The target is a Nif11 domain-containing protein from Bacteroidota, possibly a single domain of it: MAIDKAITFVKRATSESDFRKACYRAPSRESLLEEKGFTEVEFDDAINMQLVKCQTYEQAEVYQQIRMWFLSL

The starting binder is an antibody Fv: VH: QVQLQQSGPRLVRPSQTLSLTCAISGDSISRILISWSWIRQSPSRGLEWLGRTIFFLGWDNDYAVSVKSRITVNPDTSRNQFTLQLNSVTPEDTALYYCARGPEKPPNFALAYWGQGTLVTVSS VL: QSALTQPASVSGSPGQSITISCTGTSSDVGRLNLVSWYQQHPDKAPKVLLYDVSNRASGVSSRFSGSKSGNTASLTISGLQAEDQADYHCSSLDFGYILVFGGGTKLTVL

Predicted starting complex, target first:
């Protein structure tokens, strides 16, 4: 399912700086979504799945920053 | 209005450490996805990007390969400034040094705000 | 020896159009649309003119335009004016996402 691809994307974007930088090769966020094979809704769902698991404000801040980063693409 | 004000010594002896400071007004050094960079300029090398610090998922640094073993760029959030440390300098490090600010995300990676420049001479 | 190649100098007369080239490789200019252009007058810091190949920075005259073909980006200045006399620098991200500059081009307005 495309949600599994979105979850993988969020995990890699959180932990791998070079993975985030490689996303800049795409000319737009729409093009990146096509390349990676998931939708903006599925990205948002993947972020929310991680947020629900957070036990500290600091953990949640990581995913809020990834969300802000992705939406700025 | 964002302004970058540089300070630091103009003369450094070979083998010593070059240290420069860039103070920021009109913006926060902790603004996410903003590159805080050091660039130098010399007649022989032109403009040369040295490295930058960025706040995103904590503090992260990137450095040019040519200086990576000798350079450190440090943010100072309490003073809203960032510094350049370049170790083991030689006369080839003589240059006009600039700090600069720009976004680090598409579509714009351009350095839109620059400090006034500091001419540093490395000589005995 | 800059990573990006620019001509050392170009010249033109008032009212003419001139073009400054910036040639990189398929790993930077050719593949990434992340080319920027800066204008630098004597004793001043560089000022951004264009980013993302062709987008003008705020307040920059429409006389400045940018394009890219293959591994070469170009800055075109139309309606050349005396105040356009300056050094011009291109930059790009390379595939390691390190910012690299061209060697610079001195524009003389005759």
């Amino acid at each position: 399912m495309a949600i599994d691809k979105a979850i993988t994307f969020v995990k890699r974007a959180t932990s791998e700086s070079d993975f985030r930088k490689a996303c800049y090769r795409a000319p737009s966020r729409e093009s990146l979504l096509e390349e990676k094979g998931f939708t903006e809704v599925e990205f948002d769902d993947a972020i929310n799945m991680q947020l629900v698991k957070c036990q500290t404000y600091e953990q949640a801040e990581v995913y809020q920053q990834i969300r802000m980063w992705f939406l700025s693409l | 209005q964002v302004q970058l004000q540089q300070s630091g010594p103009r003369l450094v002896r070979p083998s010593q450490t070059l240290s420069l400071t860039c103070a920021i007004s009109g913006d926060s050094i902790s603004r996410i996805l903003i590159s805080w960079s050091w660039i130098r300029q010399s007649p022989s090398r032109g403009l040369e990007w040295l490295g930058r610090t960025i706040f995103f998922l904590g503090w992260d640094n990137d450095y040019a390969v040519s200086v990576k073993s000798r350079i450190t760029v440090n943010p100072d959030t309490s003073r809203n400034q960032f510094t350049l440390q370049l170790n083991s300098v030689t006369p080839e490090d003589t240059a006009l040094y600039y700090c600069a600010r720009g976004p680090e995300k598409p579509p714009n990676f351009a350095l839109a705000y620059w400090g006034q420049g500091t001419l540093v001479t490395v000589s005995s | 020896q800059s990573a990006l190649t620019q001509p050392a100098s170009v010249s033109g007369s008032p009212g003419q159009s001139i073009t400054i080239s910036c040639t990189g490789t398929s790993s930077d200019v050719g593949r990434l649309n992340l080319v920027s252009w800066y204008q630098q007058h004597p004793d001043k810091a560089p000022k951004v003119l264009l980013y993302d190949v062709s987008n003008r920075a705020s307040g920059v005259s429409s006389r400045f335009s940018g394009s890219k073909s293959g591994n070469t980006a170009s800055l075109t200045i139309s309606g050349l004016q005396a105040e356009d006399q300056a050094d011009y620098h291109c930059s790009s991200l390379d595939f390691g996402y390190i910012l690299v500059f061209g060697g610079g081009t001195k524009l003389t307005v005759l």

The site is mostly helical. One stretch of the target supplies Thr14, Ser17, Asp18, Arg20, Lys21, Tyr24 and Arg25, and another supplies Val62, Gln65, Ile66, Met68, Trp69 and Ser72, with Ala26 and Leu73 in loops. Binder residues are marked VH or VL, and unmarked residues belong to the target. Numbering is sequential along each chain and follows no antibody scheme.

At the start, VH Phe56 and VH Leu57 of CDR-H2 lie against Gln65, Ile66 and their neighbours. VH Ile32 meets Gln65 and Met68, VH Leu33 meets Trp69, and VH Phe109 rests on Tyr24. Lys21 forms a salt bridge with VH Asp62, touches VL Tyr97 and sits near the like charge of VH Arg52.

All structures here are computed, and each substitution's effect is inferred from a model's assessment of the interface, not measured.

## VH L57Y

Predicted affinity decreases with VH L57Y. The original leucine lies against Thr14, Val62, Gln65 and Ile66 and has a backbone hydrogen bond to Gln65. The model cannot place the mutant reliably, so its contacts are unknown, but a long, rigid phenol may fit this largely aliphatic patch poorly. The starting sequence remains the working design.

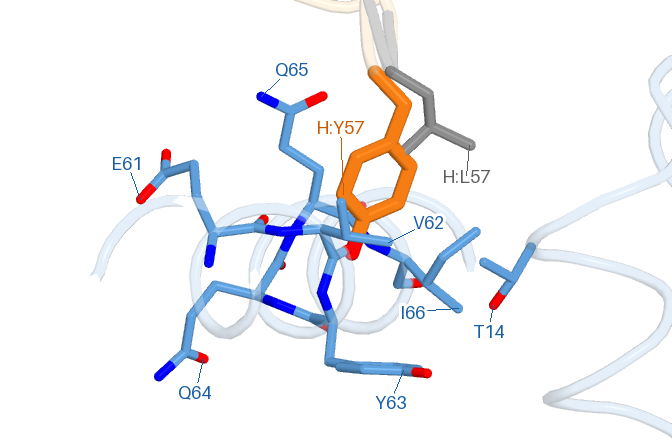
VH L57Y is laid onto the earlier pose, with the old side chain in gray, the new in orange, and target residues including Thr14, Val62, Gln65 and Ile66 in blue. Throughout, dashed lines are the polar contacts of just the one model drawn; the text counts only contacts that most of the models share.

## VH F56D

The VH F56D mutant is a poorer predicted binder. Phenylalanine here sits among Arg20, Gln65, Ile66 and Trp69, where a ring can cover both hydrophobic groups and the carbon stems of polar side chains. No dependable pose emerges with aspartate. Losing the ring and introducing a charge probably costs more than any attraction to Arg20 returns.

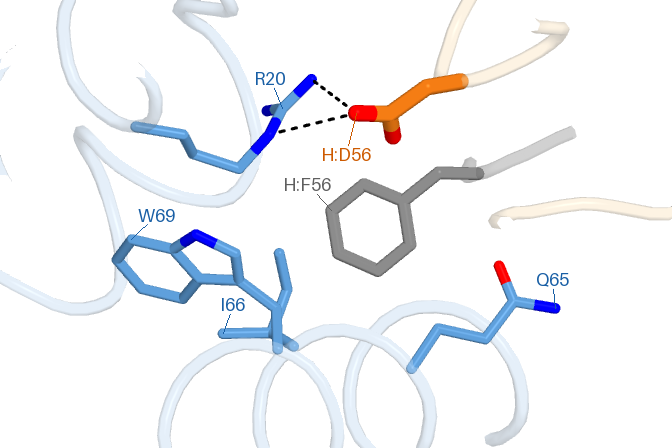
VH F56D is shown with target Arg20, Gln65, Ile66 and Trp69.

## VH F56T

Computed binding goes down sharply with VH F56T. The mutant's placement is uncertain, but threonine is presumably too short to span the surface from Arg20 to Trp69 as phenylalanine does. Since a neutral replacement also fares badly, the missing ring is a likelier common cause than charge.

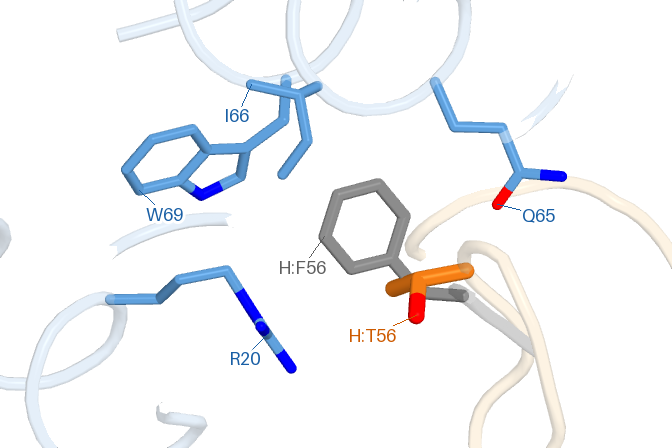
VH F56T is laid onto the earlier pose beside target Arg20, Gln65, Ile66 and Trp69.

## VH L57E

VH L57E is predicted to diminish binding. Leucine's contacts with Thr14, Val62, Gln65 and Ile66 give way to a pose too uncertain to interpret. A carboxylate is costly to remove from water, and valine and isoleucine offer it no partner, which may account for the decline.

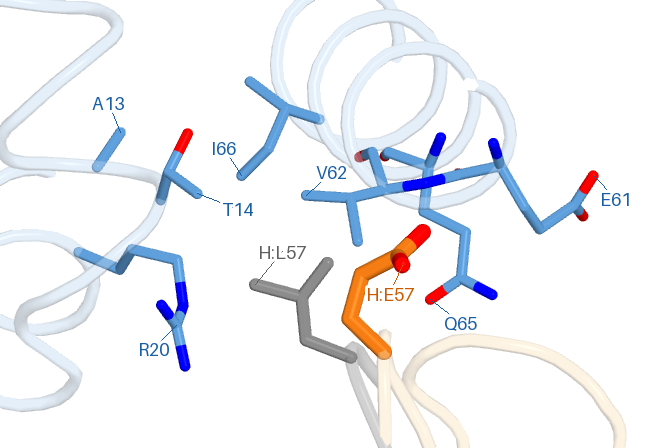
VH L57E is overlaid on the earlier pose among target residues including Thr14, Glu61, Val62 and Ile66.

## VH F56P

With VH F56P, the Fv is much less likely to bind, by the model. No trustworthy pose shows what replaces the ring's contacts with Arg20, Gln65, Ile66 and Trp69. Proline lacks that aromatic surface and also restricts the backbone, so it may distort CDR-H2 as well. The working design keeps VH Phe56.

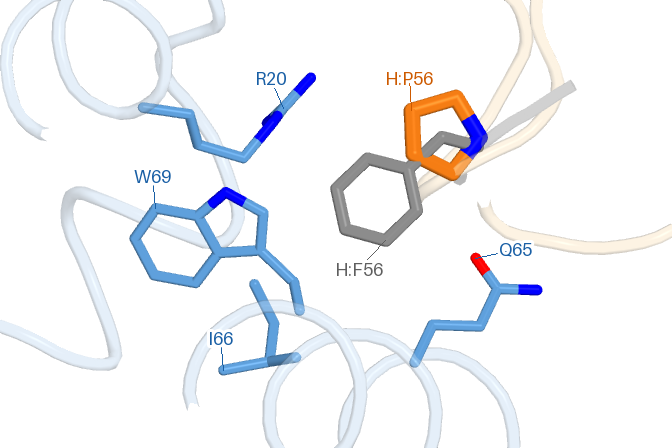
VH F56P appears beside target Arg20, Gln65, Ile66 and Trp69.

## VH F109I

Predicted affinity is essentially unchanged by VH F109I in CDR-H3. Phenylalanine rests on Tyr24, whereas isoleucine makes no lasting contact with the target. VH Glu104 now lies against Tyr24, and VH Leu57 loses its backbone hydrogen bond to Gln65. Another part of the loop may therefore compensate for the ring. The substitution is not carried forward.

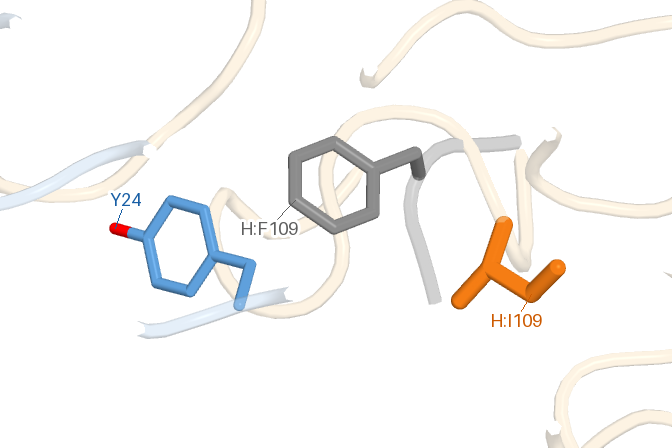
VH F109I is shown with target Tyr24.

## VL L34Y

VL L34Y, in CDR-L1, gives a better predicted binder. Leucine has no consistent contact with the target, but tyrosine reaches Tyr24 and packs against it. The added aromatic contact plausibly explains the gain, which comes even though VH Leu57 loses both its packing and its backbone hydrogen bond with Gln65. This mutant becomes the working design.

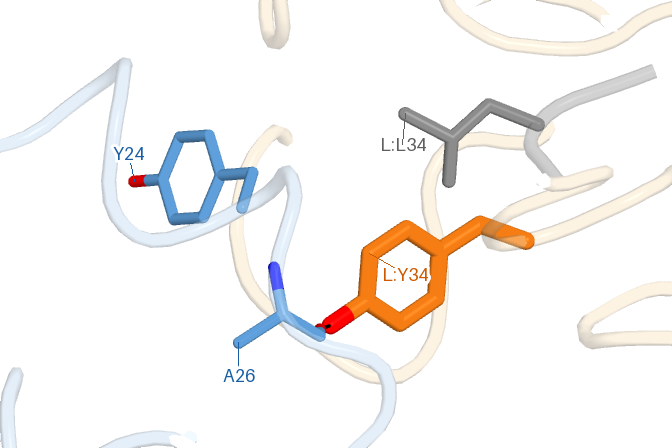
VL L34Y appears with target Tyr24 and Ala26.

## VL N33D

Computed binding goes down with VL N33D. The CDR-L1 asparagine hydrogen-bonds to the backbone of Tyr24 and Arg25, while aspartate instead rests against Pro27. The two side chains are nearly the same size, but only the amide can donate a hydrogen bond to a backbone carbonyl, a likely reason for the difference. VH Leu57 regains contact with Gln65 without offsetting the loss, and VL Asn33 stays.

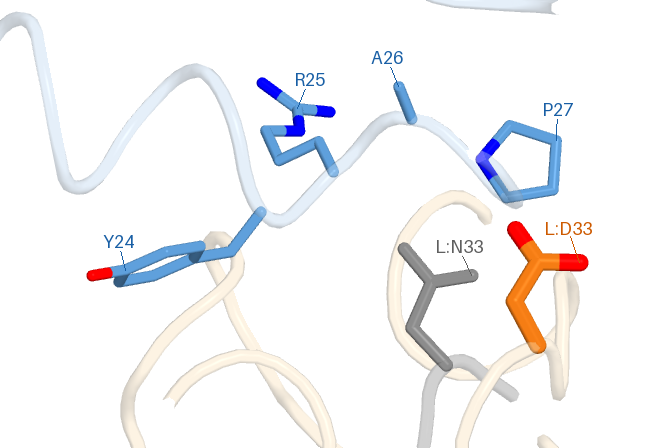
VL N33D is drawn with target Tyr24, Arg25, Ala26 and Pro27.

## VL V29G

VL V29G is predicted to boost binding greatly. Neither valine nor glycine at this CDR-L1 position holds a contact with the target, so local contacts do not explain the result. The additions are all in VH: VH Leu57 packs against Gln65, VH Asp60 hydrogen-bonds to Ser17, and VH Pro106 meets Ser72. Removing a branched side chain may let the loop relax and the whole Fv settle differently, though that is an inference. The working design now carries VL L34Y+V29G.

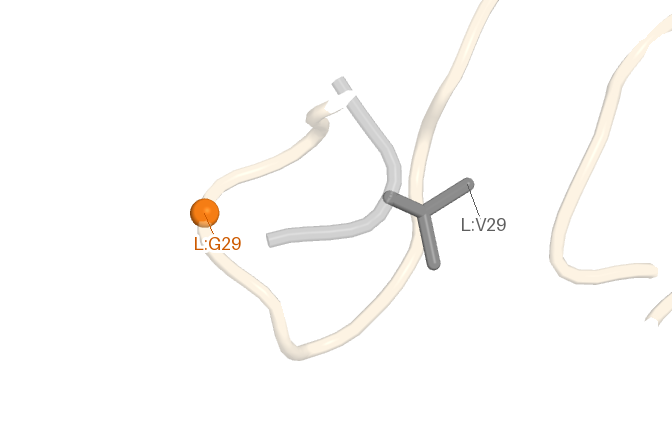
VL V29G is shown with the old binder laid onto the new pose and no target residue near enough to draw.

## VH L57G

Predicted affinity decreases steeply with VH L57G. Where leucine covers Thr14, Val62, Gln65 and Ile66, glycine only grazes Thr14. The binder shifts, VH Leu33 and VH Phe56 both lose Trp69, and the backbone hydrogen bond between VH Phe56 and Arg20 disappears. This suggests that the leucine both fills its own patch and holds neighbouring contacts in register.

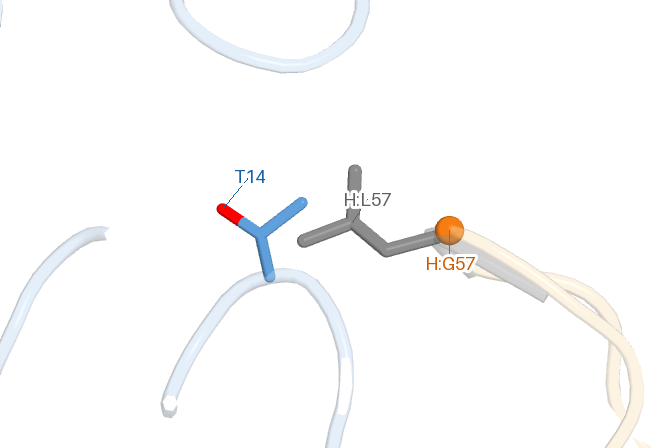
VH L57G is shown near target Thr14, with the old binder laid onto the new pose.

## VH E104D

The VH E104D mutant is less likely to bind, by the model. Both acids make only a glancing contact with Tyr24 from CDR-H3, but with aspartate, nearby VH Pro106 loses Ser72. Drawing the charge closer to the backbone may alter the loop's shape, although the contacts give no clear explanation. Glutamate is retained.

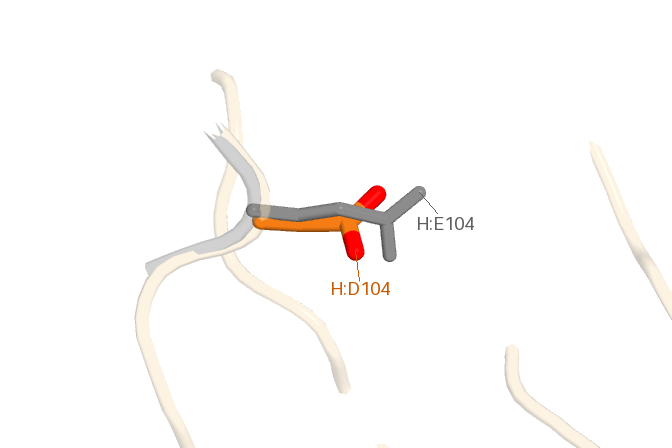
VH E104D is shown with no target residue close enough to draw.

## VH L57F

VH L57F makes a poorer predicted binder. Phenylalanine keeps leucine's contacts with Thr14, Val62 and Ile66 but gives up Gln65. Together with the tyrosine mutant, this suggests that a flat ring matches the patch less well than a branched aliphatic side chain, despite offering more hydrophobic surface.

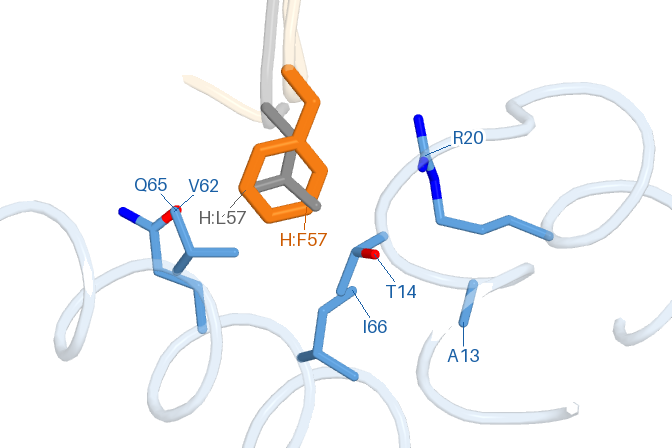
VH L57F is drawn among target residues including Thr14, Val62, Gln65 and Ile66.

## VL Y34E

VL Y34E is predicted to diminish binding. In the current working design, the tyrosine only brushes Tyr24 and Ala26. Glutamate keeps no regular contact at all, and VH Pro106 comes away from Ser72. As leucine also trails tyrosine here, an aromatic ring seems useful at this edge of the site even when its contact is light.

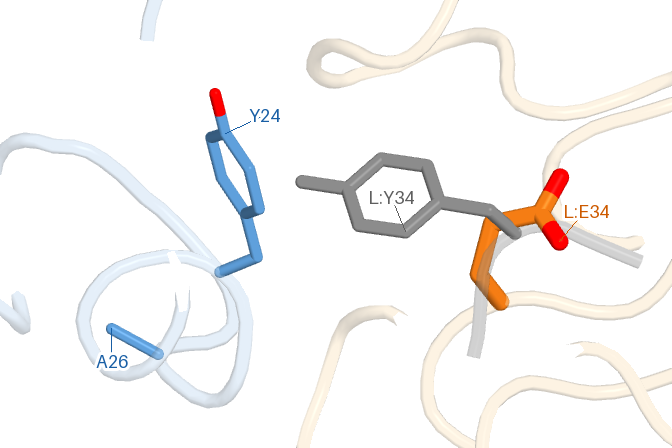
VL Y34E appears beside target Tyr24 and Ala26.

## VH L57M

With VH L57M, computed binding goes down. Methionine retains Val62 and Ile66 and reaches Arg20, but leaves Thr14 and Gln65. A close approach of like charges between VH Asp62 and Asp18 also disappears, without rescuing the mutant. The flexible, unbranched chain probably fills the patch less snugly, so VH Leu57 stays.

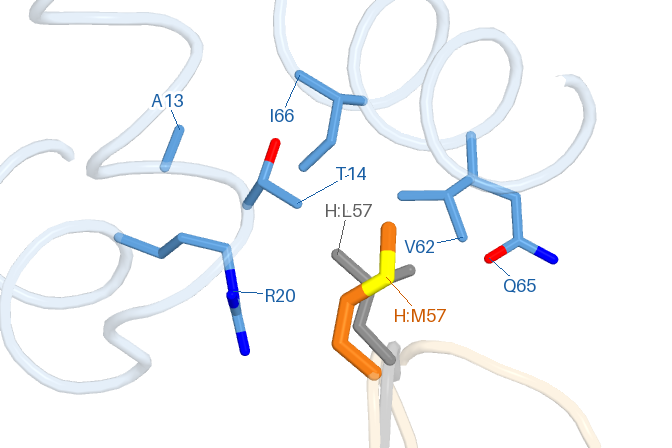
VH L57M is shown with target Ala13, Thr14, Arg20, Val62, Gln65 and Ile66.

## VL G96D

The model finds the VL G96D mutant far less likely to bind. The CDR-L3 glycine skims Lys21, Tyr24 and Arg25, yet aspartate forms no stable contact with either basic residue. Two salt bridges are lost, VH Asp60 with Lys21 and VL Asp28 with Arg25, along with the contact between VH Pro106 and Ser72. VL Tyr34 gains a hydrogen bond to the Tyr24 backbone and VL Tyr97 meets Arg25, but these do not compensate. There may simply be too little room for a side chain, even one of complementary charge.

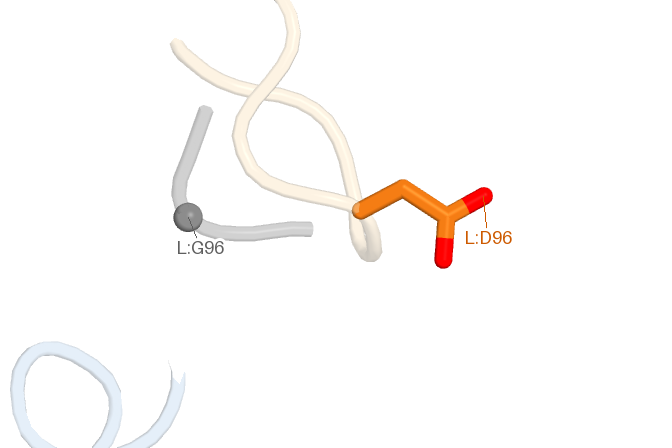
VL G96D is shown with the old binder overlaid on the new pose and no target residue within drawing range.

## VH P106L

Predicted affinity decreases markedly with VH P106L. Proline in CDR-H3 lies against Tyr24, Ser72 and Leu73, and leucine keeps only Tyr24 and Leu73. The other changes look favourable: VL Tyr34 hydrogen-bonds to the Ala26 backbone, and VH Asp62 no longer sits close to Asp18. The contacts alone hardly explain so large a drop, so proline's rigidity may matter for shaping the loop.

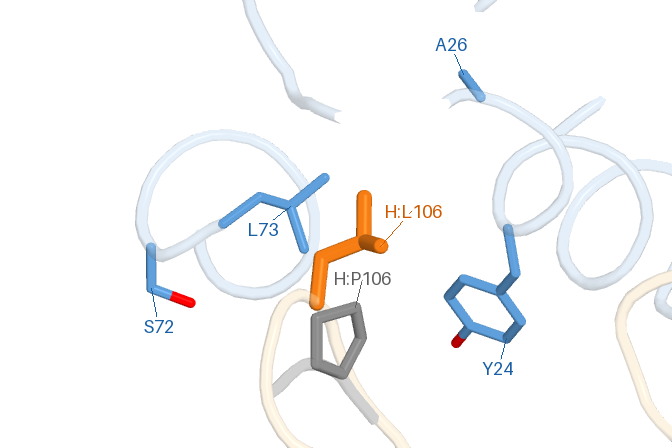
VH P106L appears with target Tyr24, Ala26, Ser72 and Leu73.

## VL G96Q

VL G96Q yields a much poorer predicted binder. Of glycine's light contacts with Lys21, Tyr24 and Arg25, glutamine keeps only the last, and the Fv moves on the target. VH Leu33 now meets Tyr24, while VH Arg52 hydrogen-bonds to Tyr24 and trades its like-charge neighbour Lys21 for Arg25. VH Phe56 loses its packing against Arg20 and Ile66. A neutral side chain thus disrupts the interface too, which points to a need for glycine's small size or backbone freedom.

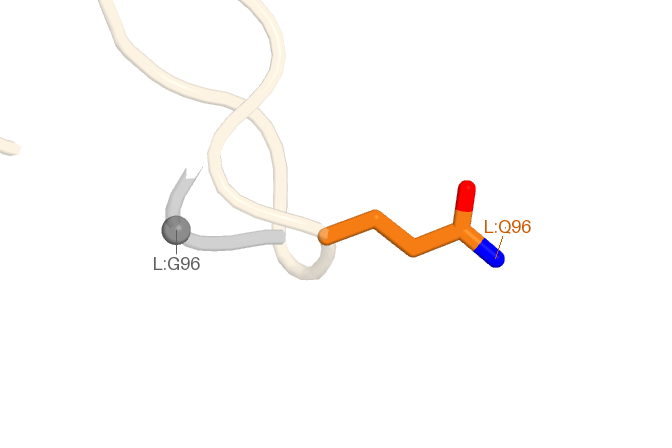
VL G96Q is shown with the old binder laid onto the new pose and no target residue near enough to include.

## VH E104G

Computed binding holds about level with VH E104G. Glycine, like glutamate, only brushes Tyr24. VH Lys105 takes over the Ser72 contact from VH Pro106, and VH Leu33 loses Trp69. The glutamate side chain appears dispensable, and the replacement contact with Ser72 may be why glycine is tolerated where aspartate is not. The substitution is not adopted.

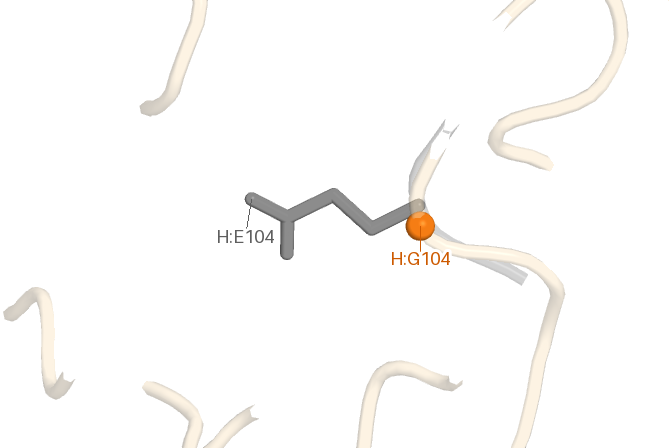
VH E104G is shown with no target residue within drawing range.

## The resulting design

The best design overall carries VL L34Y+V29G with VH unchanged: VH: QVQLQQSGPRLVRPSQTLSLTCAISGDSISRILISWSWIRQSPSRGLEWLGRTIFFLGWDNDYAVSVKSRITVNPDTSRNQFTLQLNSVTPEDTALYYCARGPEKPPNFALAYWGQGTLVTVSS VL: QSALTQPASVSGSPGQSITISCTGTSSDGGRLNYVSWYQQHPDKAPKVLLYDVSNRASGVSSRFSGSKSGNTASLTISGLQAEDQADYHCSSLDFGYILVFGGGTKLTVL

It is a far better predicted binder than the starting Fv, and the model is confident in its interface.

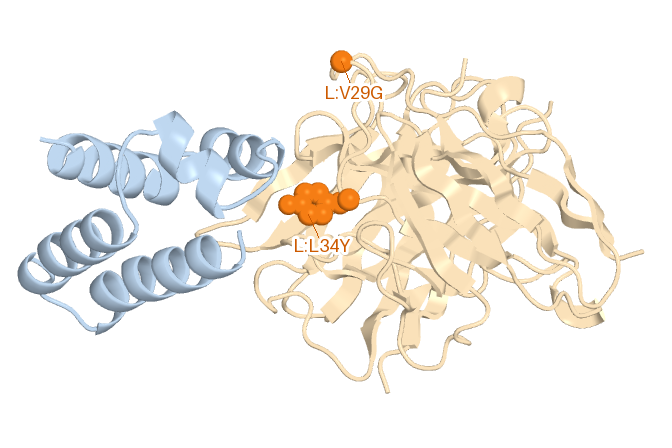
The whole complex shows the target in pale blue and the binder in pale orange, with VL L34Y+V29G as orange spheres.

## What the target wants

The predictions favour a closely fitted hydrophobic pair in CDR-H2. VH Phe56 supplies a ring against Arg20, Gln65, Ile66 and Trp69, and VH Leu57 supplies a branched aliphatic group against Thr14, Val62, Gln65 and Ile66. Every replacement tried at either position lowers predicted affinity, including other hydrophobic residues in place of the leucine.

Around Tyr24, the model prefers a rigid VH Pro106, an aromatic VL Tyr34 and a hydrogen-bond donor at VL Asn33. It also favours glycine in two places: VL Gly29, which seems to act indirectly, and VL Gly96, which lies close to the target. Salt bridges from VH Asp60 and VH Asp62 to Lys21, and from VL Asp28 to Arg25, complete the modelled interface, though no mutant tests these acids directly.

VH Phe109 tolerates isoleucine and VH Glu104 tolerates glycine, without predicted gain. The predictions argue against shrinking the CDR-H2 pair, adding a side chain at VL Gly96, or introducing acids merely because the site has basic residues, since every new aspartate or glutamate tried lowers computed binding.